How does a small antibody domain hold a surface where lysines, acidic residues and greasy side chains sit close together? Every charge it buries needs a partner, and every nonpolar patch needs a side chain of the right size and shape. That is the problem posed by the target, an MIP18 family-like domain-containing protein from Candidatus Micrarchaeota. The binder is a nanobody, which reaches its target mainly through three loops, CDR1, CDR2 and CDR3. All the structures and binding effects described here are computed, not measured.

Target: MLTKKDVVDVLMGCKDPELDADIVNLGLIYGISIAEGKDVKVTLTMTSAMCPVTSLILADAQLRLEGLPGVGKVELDLVWDPMWNPDMMSDELKYRNT

Starting nanobody: QVQLQESGGGLVQAGGSLRLSCAVSGSISSSNDMDWYRQAPGKQRELVASLMPSRFTFYADSVKGRFTITRDNAKNTVYLQMNSLKPEDTAVYYCHALVFPRSETGPVQEYWGQGTQVTVSS

The predicted pose of the binder on its target:
């Protein structure tokens, strides 16, 4: 039976190469749902709608989630409302250079 | 060492409200998820509400519009406000935390509370 921890662990492996940070700490994950202990839906955004690496990040996340033992369906729901902003980053990431 | 302590559960009539509290003791970084799970008899434990590091909240479809997760950083406490309660909401509710590693690539640390019973009578 999959847990939110299993999903978050996997997603922390997915990095935005422009910001050199994982998509969890960037605050790009808006929601995680797991149905029947196996069917994963992740609601997420990107730092910019114009980002050319968006499809690469989505593909990486999809493949990593599909690699979870016992996973069923994996759905990534890319949303743009609300728009991402830097305050959504984890405090660890926001203040790493201060 | 991090400990999570739930309170506020009990018996309530359908249509009523309860507020659960989860007091967080110990040193926990601000880089964390705080969640509420529930487990009804004979069912799998399910995620009910989540407060992500981005401060966005997530809710299971079955509770959207009725439940609200909030955090009081000054009191180091997370709340679950449960309104318009239904008999189907009867379960043990668990506070849950995921704490992110910082400088080292270790696994996310996971903490559970002991659970608090919520019973909604028809």

Residues are numbered sequentially along each chain. On the target, Lys4 and Lys5 bring positive charge, Asp9, Asp87, Asp91 and Glu92 bring negative charge, and Val8, Met12, Val24 and Tyr30 offer nonpolar surface. The baseline is the best design so far, beginning with the starting nanobody, and each variant is compared with it.

## L98R

After the edit L98R in CDR3, does predicted binding go down?

Yes, it goes down, and by a large margin. In the baseline, the binder's Leu98 packs against the target's Lys4, Lys5 and Val8. The model finds no reliable pose for the variant, so Arg98 has no contacts to read. A likely reason is charge: arginine brings a positive group towards two lysines. The baseline stays as it is.

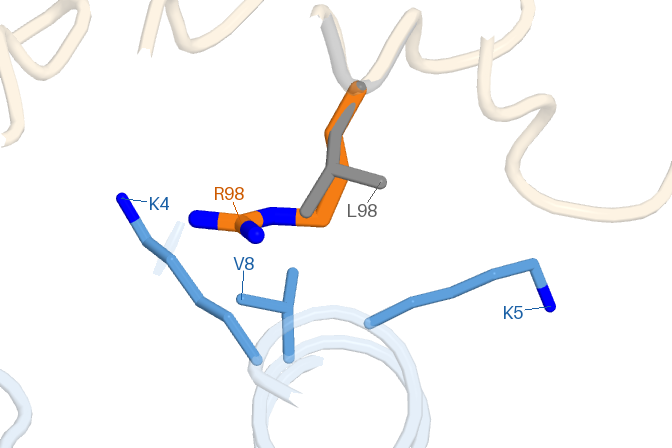
L98R laid onto the earlier design's pose, with the old side chain in gray, the new one in orange, and the target's Lys4, Lys5 and Val8 in blue. Throughout, dashed lines are the polar contacts of just the one model drawn; some don't hold up in repeat predictions, and the text doesn't count them.

## L98F

Does the L98F variant gain or lose affinity for the target?

It is predicted to lose affinity, plainly though less severely than a large drop. The same leucine is replaced, this time by another nonpolar residue, and again the model cannot place the variant with confidence. Since phenylalanine is larger than leucine, the space beside Lys4, Lys5 and Val8 may be too tight for it. Leu98 remains in the baseline.

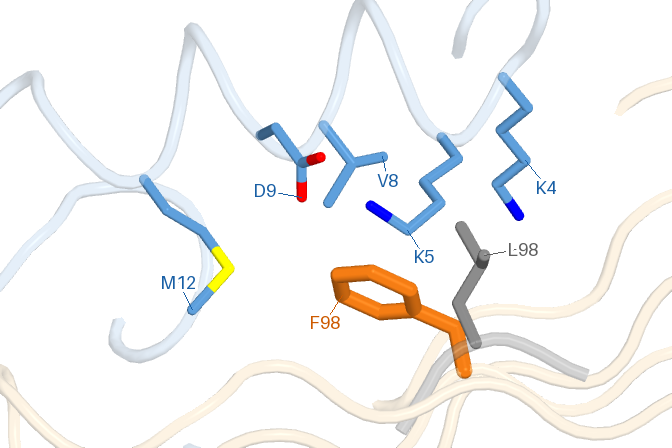
L98F beside the target's Lys4, Lys5, Val8, Asp9 and Met12.

## V108E

How does binding shift, if at all, with V108E, another CDR3 edit?

The prediction shifts downward, by a plain step. The binder's Val108 packs on the target's Asp9, while its backbone hydrogen-bonds to Lys5 and Asp9. No trustworthy pose emerges for Glu108. Putting a negative charge next to Asp9 may cause repulsion that nearby Lys5 does not offset. The baseline keeps Val108.

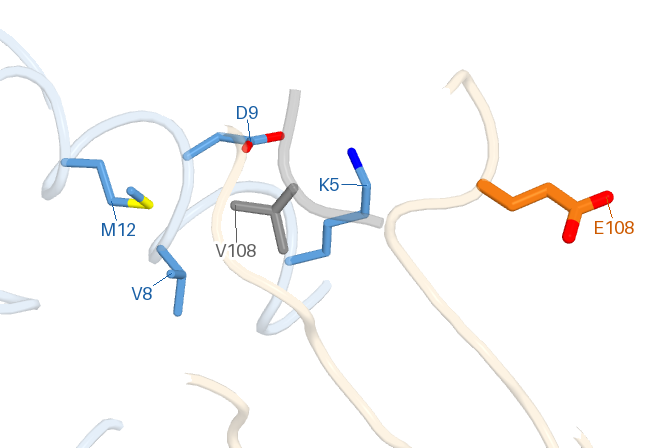
V108E laid onto the earlier design's pose, with the target's Lys5, Val8, Asp9 and Met12.

## D33L, M52A and P101Y

Does this variant, with one edit in each CDR, push affinity up or down?

Down, and far down, in the model's prediction. In the baseline, Asp33 forms a salt bridge with the target's Lys4, Met52 packs on Ile29, and Pro101 packs on Met12. The variant's pose is too uncertain to show what replaces them. D33L removes a charge that pairs with Lys4, which may contribute, but three edits arrive together and none can be singled out. All three are dropped.

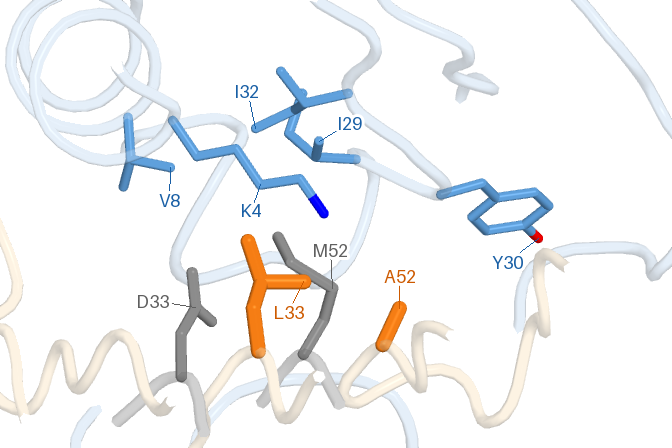
M52A and D33L near the target's Lys4, Val8, Ile29, Tyr30 and Ile32.

## F58I

Consider F58I in CDR2. Does it raise, lower or preserve binding?

It roughly preserves it, according to the prediction. Phe58 packs on the target's Gly31 and Ser33, whereas Ile58 keeps only the Gly31 contact. Elsewhere, the binder's Val108 now also packs on Lys5. Isoleucine is still nonpolar, which may be enough at this spot. With no clear gain, the edit is not carried forward.

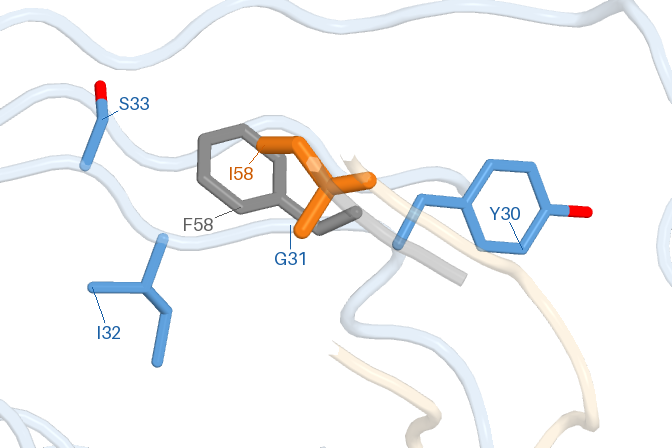
F58I beside the target's Tyr30, Gly31, Ile32 and Ser33.

## S30D, F100Y and P101A

With these three edits made together, is binding expected to go down?

No, it stays about level in the prediction. Ser30 hydrogen-bonds to the target's Asp91, but Asp30 makes no lasting contact. Tyr100 keeps the packing of Phe100 on Val24 and adds Val8. Pro101 packs on Met12, while Ala101 only grazes Asn25. Asp33 also gains packing on Lys4. These gains and losses may roughly cancel, though the edits are not separated. The baseline is unchanged.

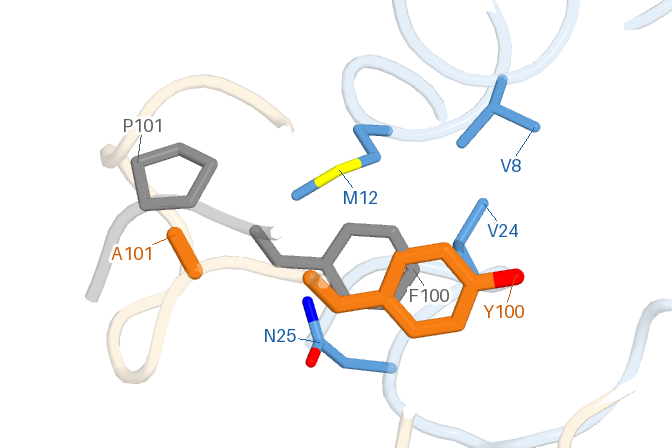
F100Y and P101A near the target's Val8, Met12, Val24 and Asn25.

## S54L

Does the S54L variant, edited in CDR2, gain or lose affinity?

It is predicted to gain affinity, by a plain step. Ser54 packs on the target's Met88; Leu54 packs on Tyr30 instead, and the whole pose shifts. Pro101 picks up Val24, and Arg102 forms a salt bridge with Asp91 plus a backbone-to-backbone hydrogen bond with Glu92. In exchange, Met52 leaves Ile29, Phe58 leaves Gly31 and Leu98 leaves Val8. Leucine's larger nonpolar side chain plausibly suits Tyr30 better than serine does. S54L joins the baseline.

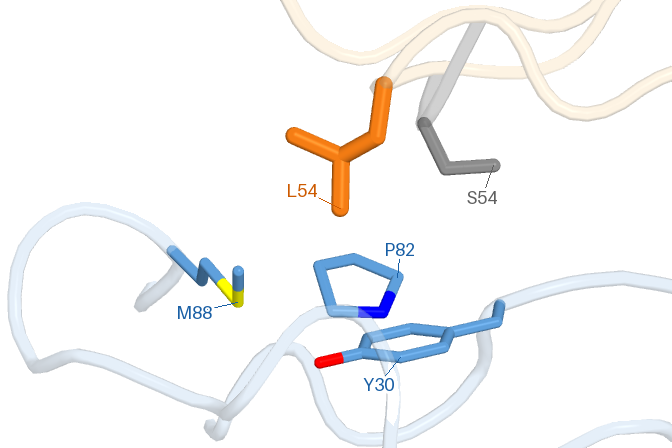
S54L with the old binder laid onto the new pose, near the target's Tyr30, Pro82 and Met88.

## D33A, M52I and P107K

How does binding shift when these edits are added to the new baseline?

It shifts sharply downward in the prediction. Here Asp33 packs on the target's Lys4 and forms a salt bridge with it, Met52 packs on Gly31, and Pro107 has no steady partner. The variant yields no dependable pose. The contacts cannot say which edit, or which combination, is responsible. None is kept.

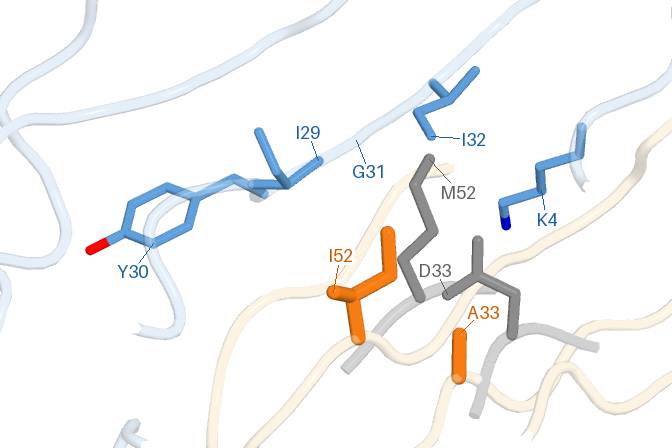
M52I and D33A near the target's Lys4, Ile29, Tyr30, Gly31 and Ile32.

## M52I, T57A and P107K

Does this set push affinity up or down?

Down, by a plain step, the model predicts. Residue 52 moves its packing from the target's Gly31 to Tyr30, position 57 touches nothing before or after, and Lys107 only skims Asp9. As the pose shifts, Ser30 hydrogen-bonds to Asp91, Ser31 packs on Ser90, and Phe58 trades Ser33 for Gly31. Pro101 loses Val24, and Arg102 loses its salt bridge with Asp91. That lost charge pair may contribute, but the edits remain bundled. The baseline stands.

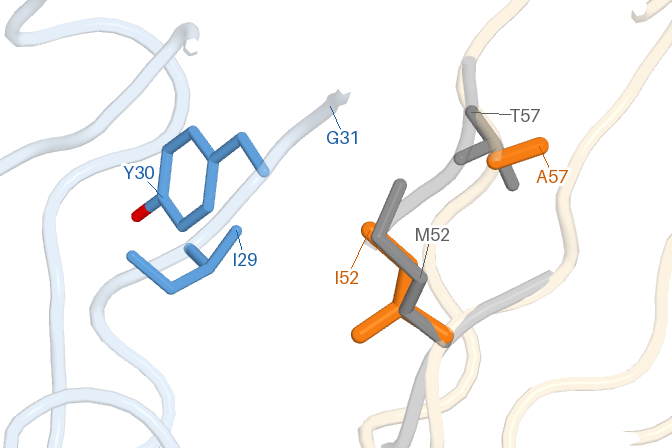
M52I and T57A with the old binder laid onto the new pose, near the target's Ile29, Tyr30 and Gly31.

## L98I, S103Y and G106T

Do these three CDR3 edits raise, lower or preserve binding?

They lower it greatly, in the prediction. Leu98 packs on the target's Lys4 and Lys5. Ser103 packs on Glu92 and uses its backbone to hydrogen-bond to Asn25, while Gly106 lies at the edge of contact with Met12. The variant cannot be placed reliably. Tyrosine and threonine are larger than the residues they replace, so crowding is possible, but no single edit is isolated. The baseline is untouched.

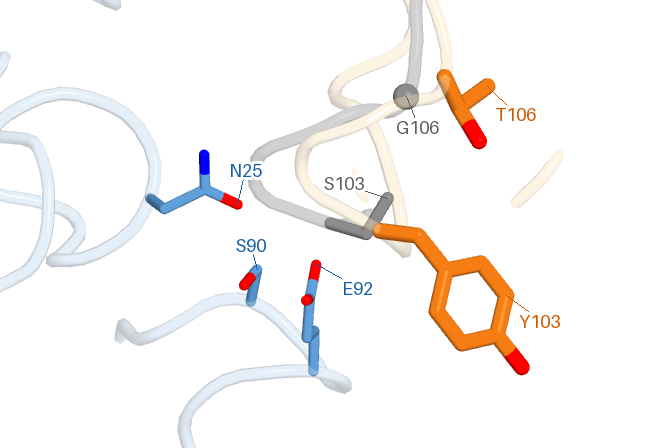
S103Y and G106T near the target's Asn25, Ser90 and Glu92.

## M52I, R102L and V108I

After these edits, does predicted binding go down?

Yes, a long way. In the baseline, Met52 packs on the target's Gly31 and Val108 on Lys5 and Val8. Arg102 forms a salt bridge with Asp91 and a backbone-to-backbone hydrogen bond with Glu92. No confident arrangement replaces these. Leucine cannot supply arginine's positive charge to Asp91, a plausible part of the loss, though the other two edits may matter as well. All three are set aside.

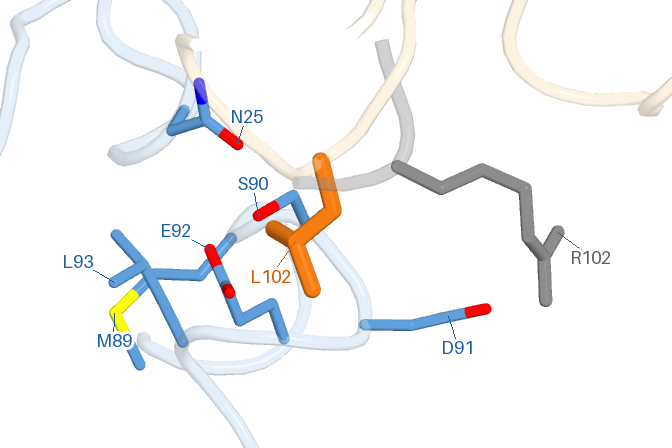
R102L laid onto the earlier design's pose, with the target's Asn25, Met89, Ser90, Asp91, Glu92 and Leu93.

## L54G, P101V and S103R

Does this variant gain or lose affinity?

It is predicted to lose a great deal. Leu54 packs on the target's Tyr30, Pro101 on Met12 and Val24, and Ser103 on Glu92, with a backbone hydrogen bond from Ser103 to Asn25. The variant's own pose is unreliable. By charge alone, Arg103 might be expected to suit Glu92, so the contacts leave this result unexplained. The baseline keeps Leu54, Pro101 and Ser103.

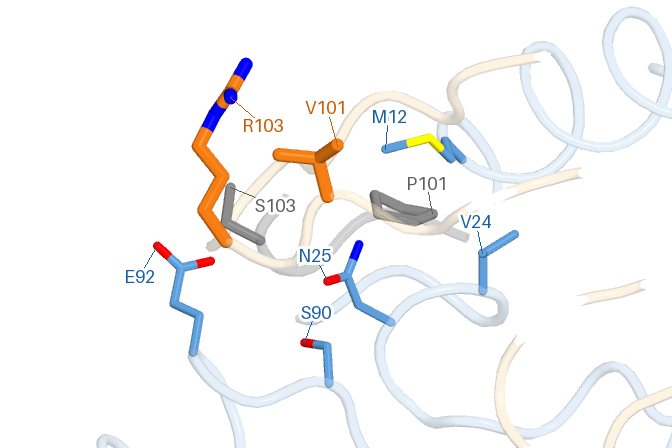
S103R and P101V laid onto the earlier design's pose, with the target's Met12, Val24, Asn25, Ser90 and Glu92.

## M52I, P53N and L54G

How does binding shift with these three neighboring CDR2 edits?

The prediction shifts upward, by a plain step. Ile52 keeps the packing on the target's Gly31, and Gly54 gives up Leu54's contact with Tyr30. Pro53 touches nothing steadily, but Asn53 hydrogen-bonds to the backbone of Met88. In the shifted pose, Arg55 packs on Met88 and hydrogen-bonds to the backbone of Asp87, and Leu98 regains Val8. Pro101 loses Val24, and Arg102 loses both its links, to Asp91 and Glu92. Asparagine's polar side chain offers hydrogen bonding that proline's cannot, which may help, but the three edits share the credit. All three enter the baseline.

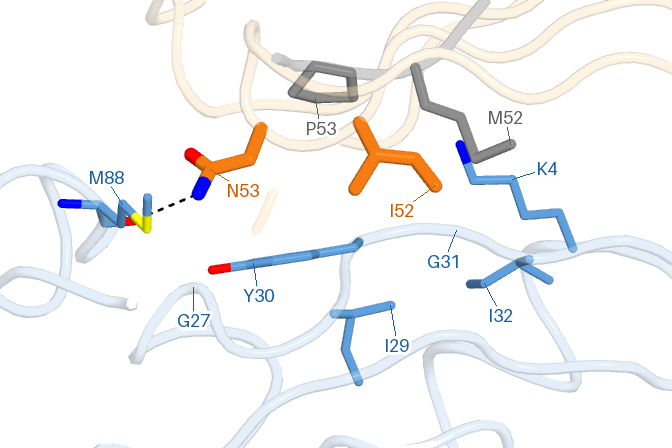
M52I and P53N near the target's Lys4, Gly27, Ile29, Tyr30, Gly31, Ile32 and Met88.

## P107K

Does P107K, now on its own, push affinity up or down?

Down, by a plain step, in the prediction. Pro107 lies at the fringe of the target's Asp9, and Lys107 makes no steady contact at all. Ser31 gains packing on Asp91, and Tyr37 gains a hydrogen bond to the backbone of Lys4, but Val108 loses its backbone hydrogen bond to Asp9. Lysine's charge could suit Asp9, yet the modelled side chain does not engage it, so the lost hydrogen bond may weigh more. Pro107 stays.

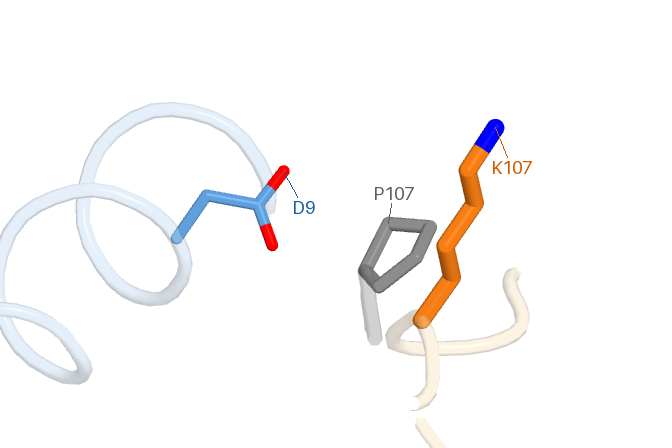
P107K near the target's Asp9.

## T57A

Does T57A in CDR2 raise, lower or preserve binding?

It lowers it, plainly, according to the model. Thr57 has no steady target contact, and Ala57 merely brushes Pro82. The larger changes are elsewhere: the pose shifts, Tyr37 packs on and hydrogen-bonds to the target's Lys4, and it also hydrogen-bonds to the backbone of Ile32. Asp33 loses its packing and salt bridge with Lys4, and Asp35 loses its packing there. Losing a charge pair with Lys4 may explain the drop. Thr57 is retained.

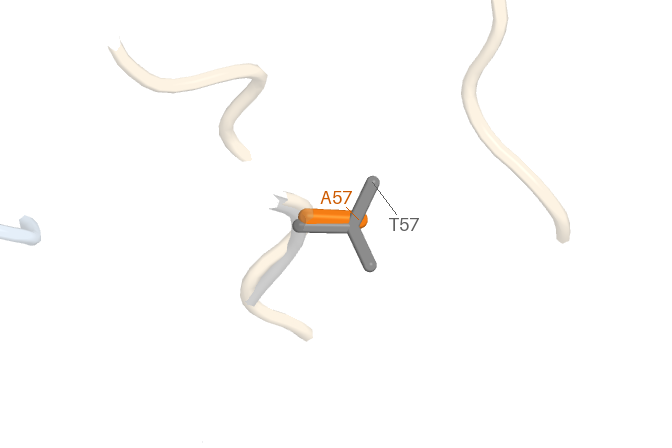
T57A with the old binder laid onto the new pose, where no target residue is close enough to be drawn.

## N32Y, D33A and P107K

With two CDR1 edits and one in CDR3, does predicted binding go down?

No, it goes up instead, by a large margin. Asn32 has no steady contact, whereas Tyr32 packs on the target's Val8 and Val24. Ala33 gives up Asp33's salt bridge and nearly all contact with Lys4, but Asp35 still forms a salt bridge there. Lys107 now packs on Asp9, and Phe100 adds Asn25. Some packing disappears: Asp35 on Lys4, Gln44 on Met1 and Val108 on Met12. Tyr32's broad aromatic side chain against two valines is a plausible source of the gain. P107K alone lowers the prediction, but N32Y and D33A are never tested apart. All three join the baseline.

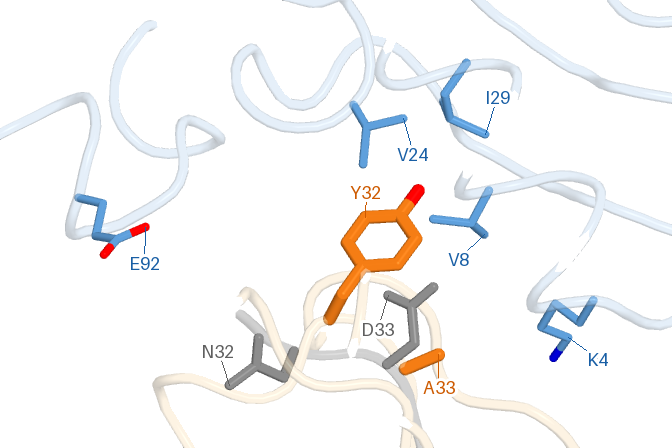
N32Y and D33A near the target's Lys4, Val8, Val24, Ile29 and Glu92.

## Y32L, D35Y and F56W

Does this variant gain or lose affinity?

It is predicted to lose affinity heavily. Tyr32 packs on the target's Val8 and Val24, Asp35 forms the salt bridge with Lys4, and Phe56 packs on Tyr30 and Pro82. The variant settles into no reliable pose. D35Y removes the acid paired with Lys4, a likely cost, although the other edits also alter contact residues. The baseline remains.

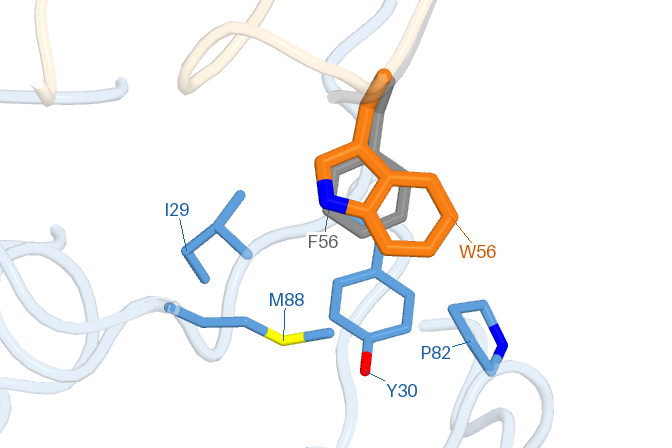
F56W laid onto the earlier design's pose, with the target's Ile29, Tyr30, Pro82 and Met88.

## S31T, T57A and E104S

How does binding shift, if at all, with these edits?

It barely shifts in the prediction. None of the three positions has a steady target contact before or after, which fits the level result. T57A lowers the prediction in an earlier baseline, so its effect seems to depend on the surrounding design. Without a clear gain, nothing is carried forward.

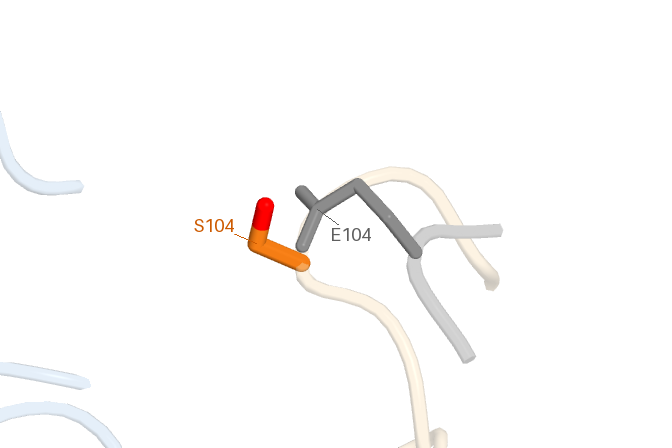
E104S, where no target residue is close enough to be drawn.

## Y32K, F56I and L98Y

Does this set push affinity up or down?

Down, and far down, the model predicts. Tyr32 packs on the target's Val8 and Val24, Phe56 on Tyr30 and Pro82, and Leu98 on Lys4, Lys5 and Val8. Once more, no dependable pose replaces those contacts. Y32K swaps an aromatic ring for a charged chain beside two valines, a plausible part of the loss, but the edits are not separated. The baseline is unchanged.

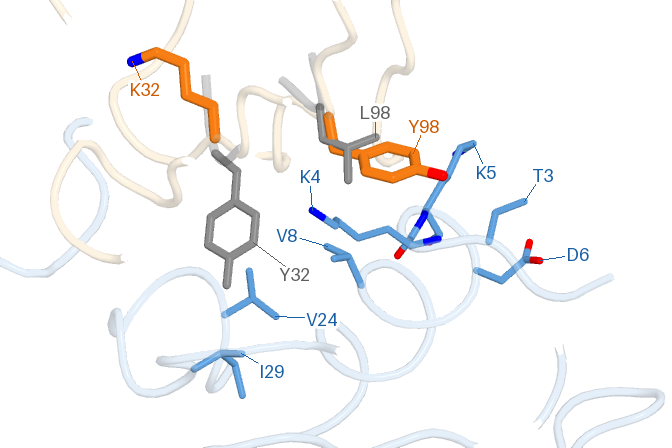
L98Y and Y32K laid onto the earlier design's pose, with the target's Thr3, Lys4, Lys5, Asp6, Val8, Val24 and Ile29.

## The design that results

The overall best prediction belongs to the variant that adds N32Y, D33A and P107K to the earlier M52I, P53N and L54G edits. It ranks far above the starting nanobody.

Final nanobody: QVQLQESGGGLVQAGGSLRLSCAVSGSISSSYAMDWYRQAPGKQRELVASLINGRFTFYADSVKGRFTITRDNAKNTVYLQMNSLKPEDTAVYYCHALVFPRSETGKVQEYWGQGTQVTVSS

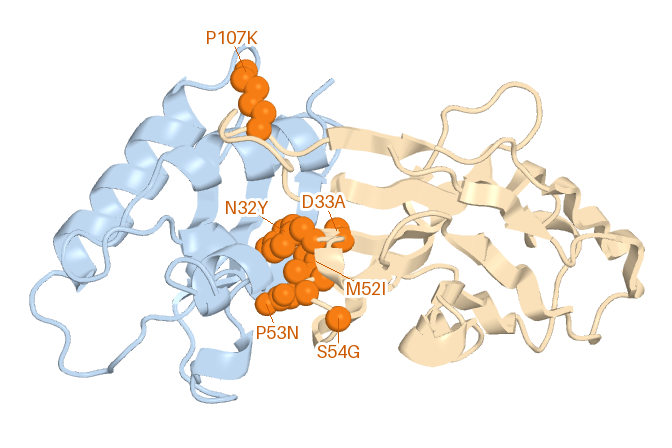
The whole final complex, with the target in pale blue, the binder in pale orange and the side chains that differ from the start as orange spheres.

## What does this target want from a binder?

The predictions favor leucine at position 98, against the target's Lys4, Lys5 and Val8. Arginine and phenylalanine each do worse alone, while isoleucine and tyrosine appear only in sets that fail to improve. Near Lys4, an acid at position 35 looks valuable; the one at 33 can go when Tyr32 and Lys107 arrive with its replacement. At position 32, an aromatic residue against Val8 and Val24 is favored, though its share of the gain is not isolated.

In CDR2, Asn53 and Arg55 reach the target's Met88 and Asp87, and Phe56 covers Tyr30 and Pro82. Leucine at 54 improves on serine, yet glycine works alongside Ile52 and Asn53, so these neighbors are best judged together. In CDR3, Val108 suits its place near Lys5, Val8 and Asp9, where adding a negative charge is unfavorable. Lys107 helps only in company, if at all.

The predictions advise against putting positive charge at 98 or giving up the acid at 35, with less certainty about the latter because it is changed only within a set. They also suggest retesting an edit when its surroundings change.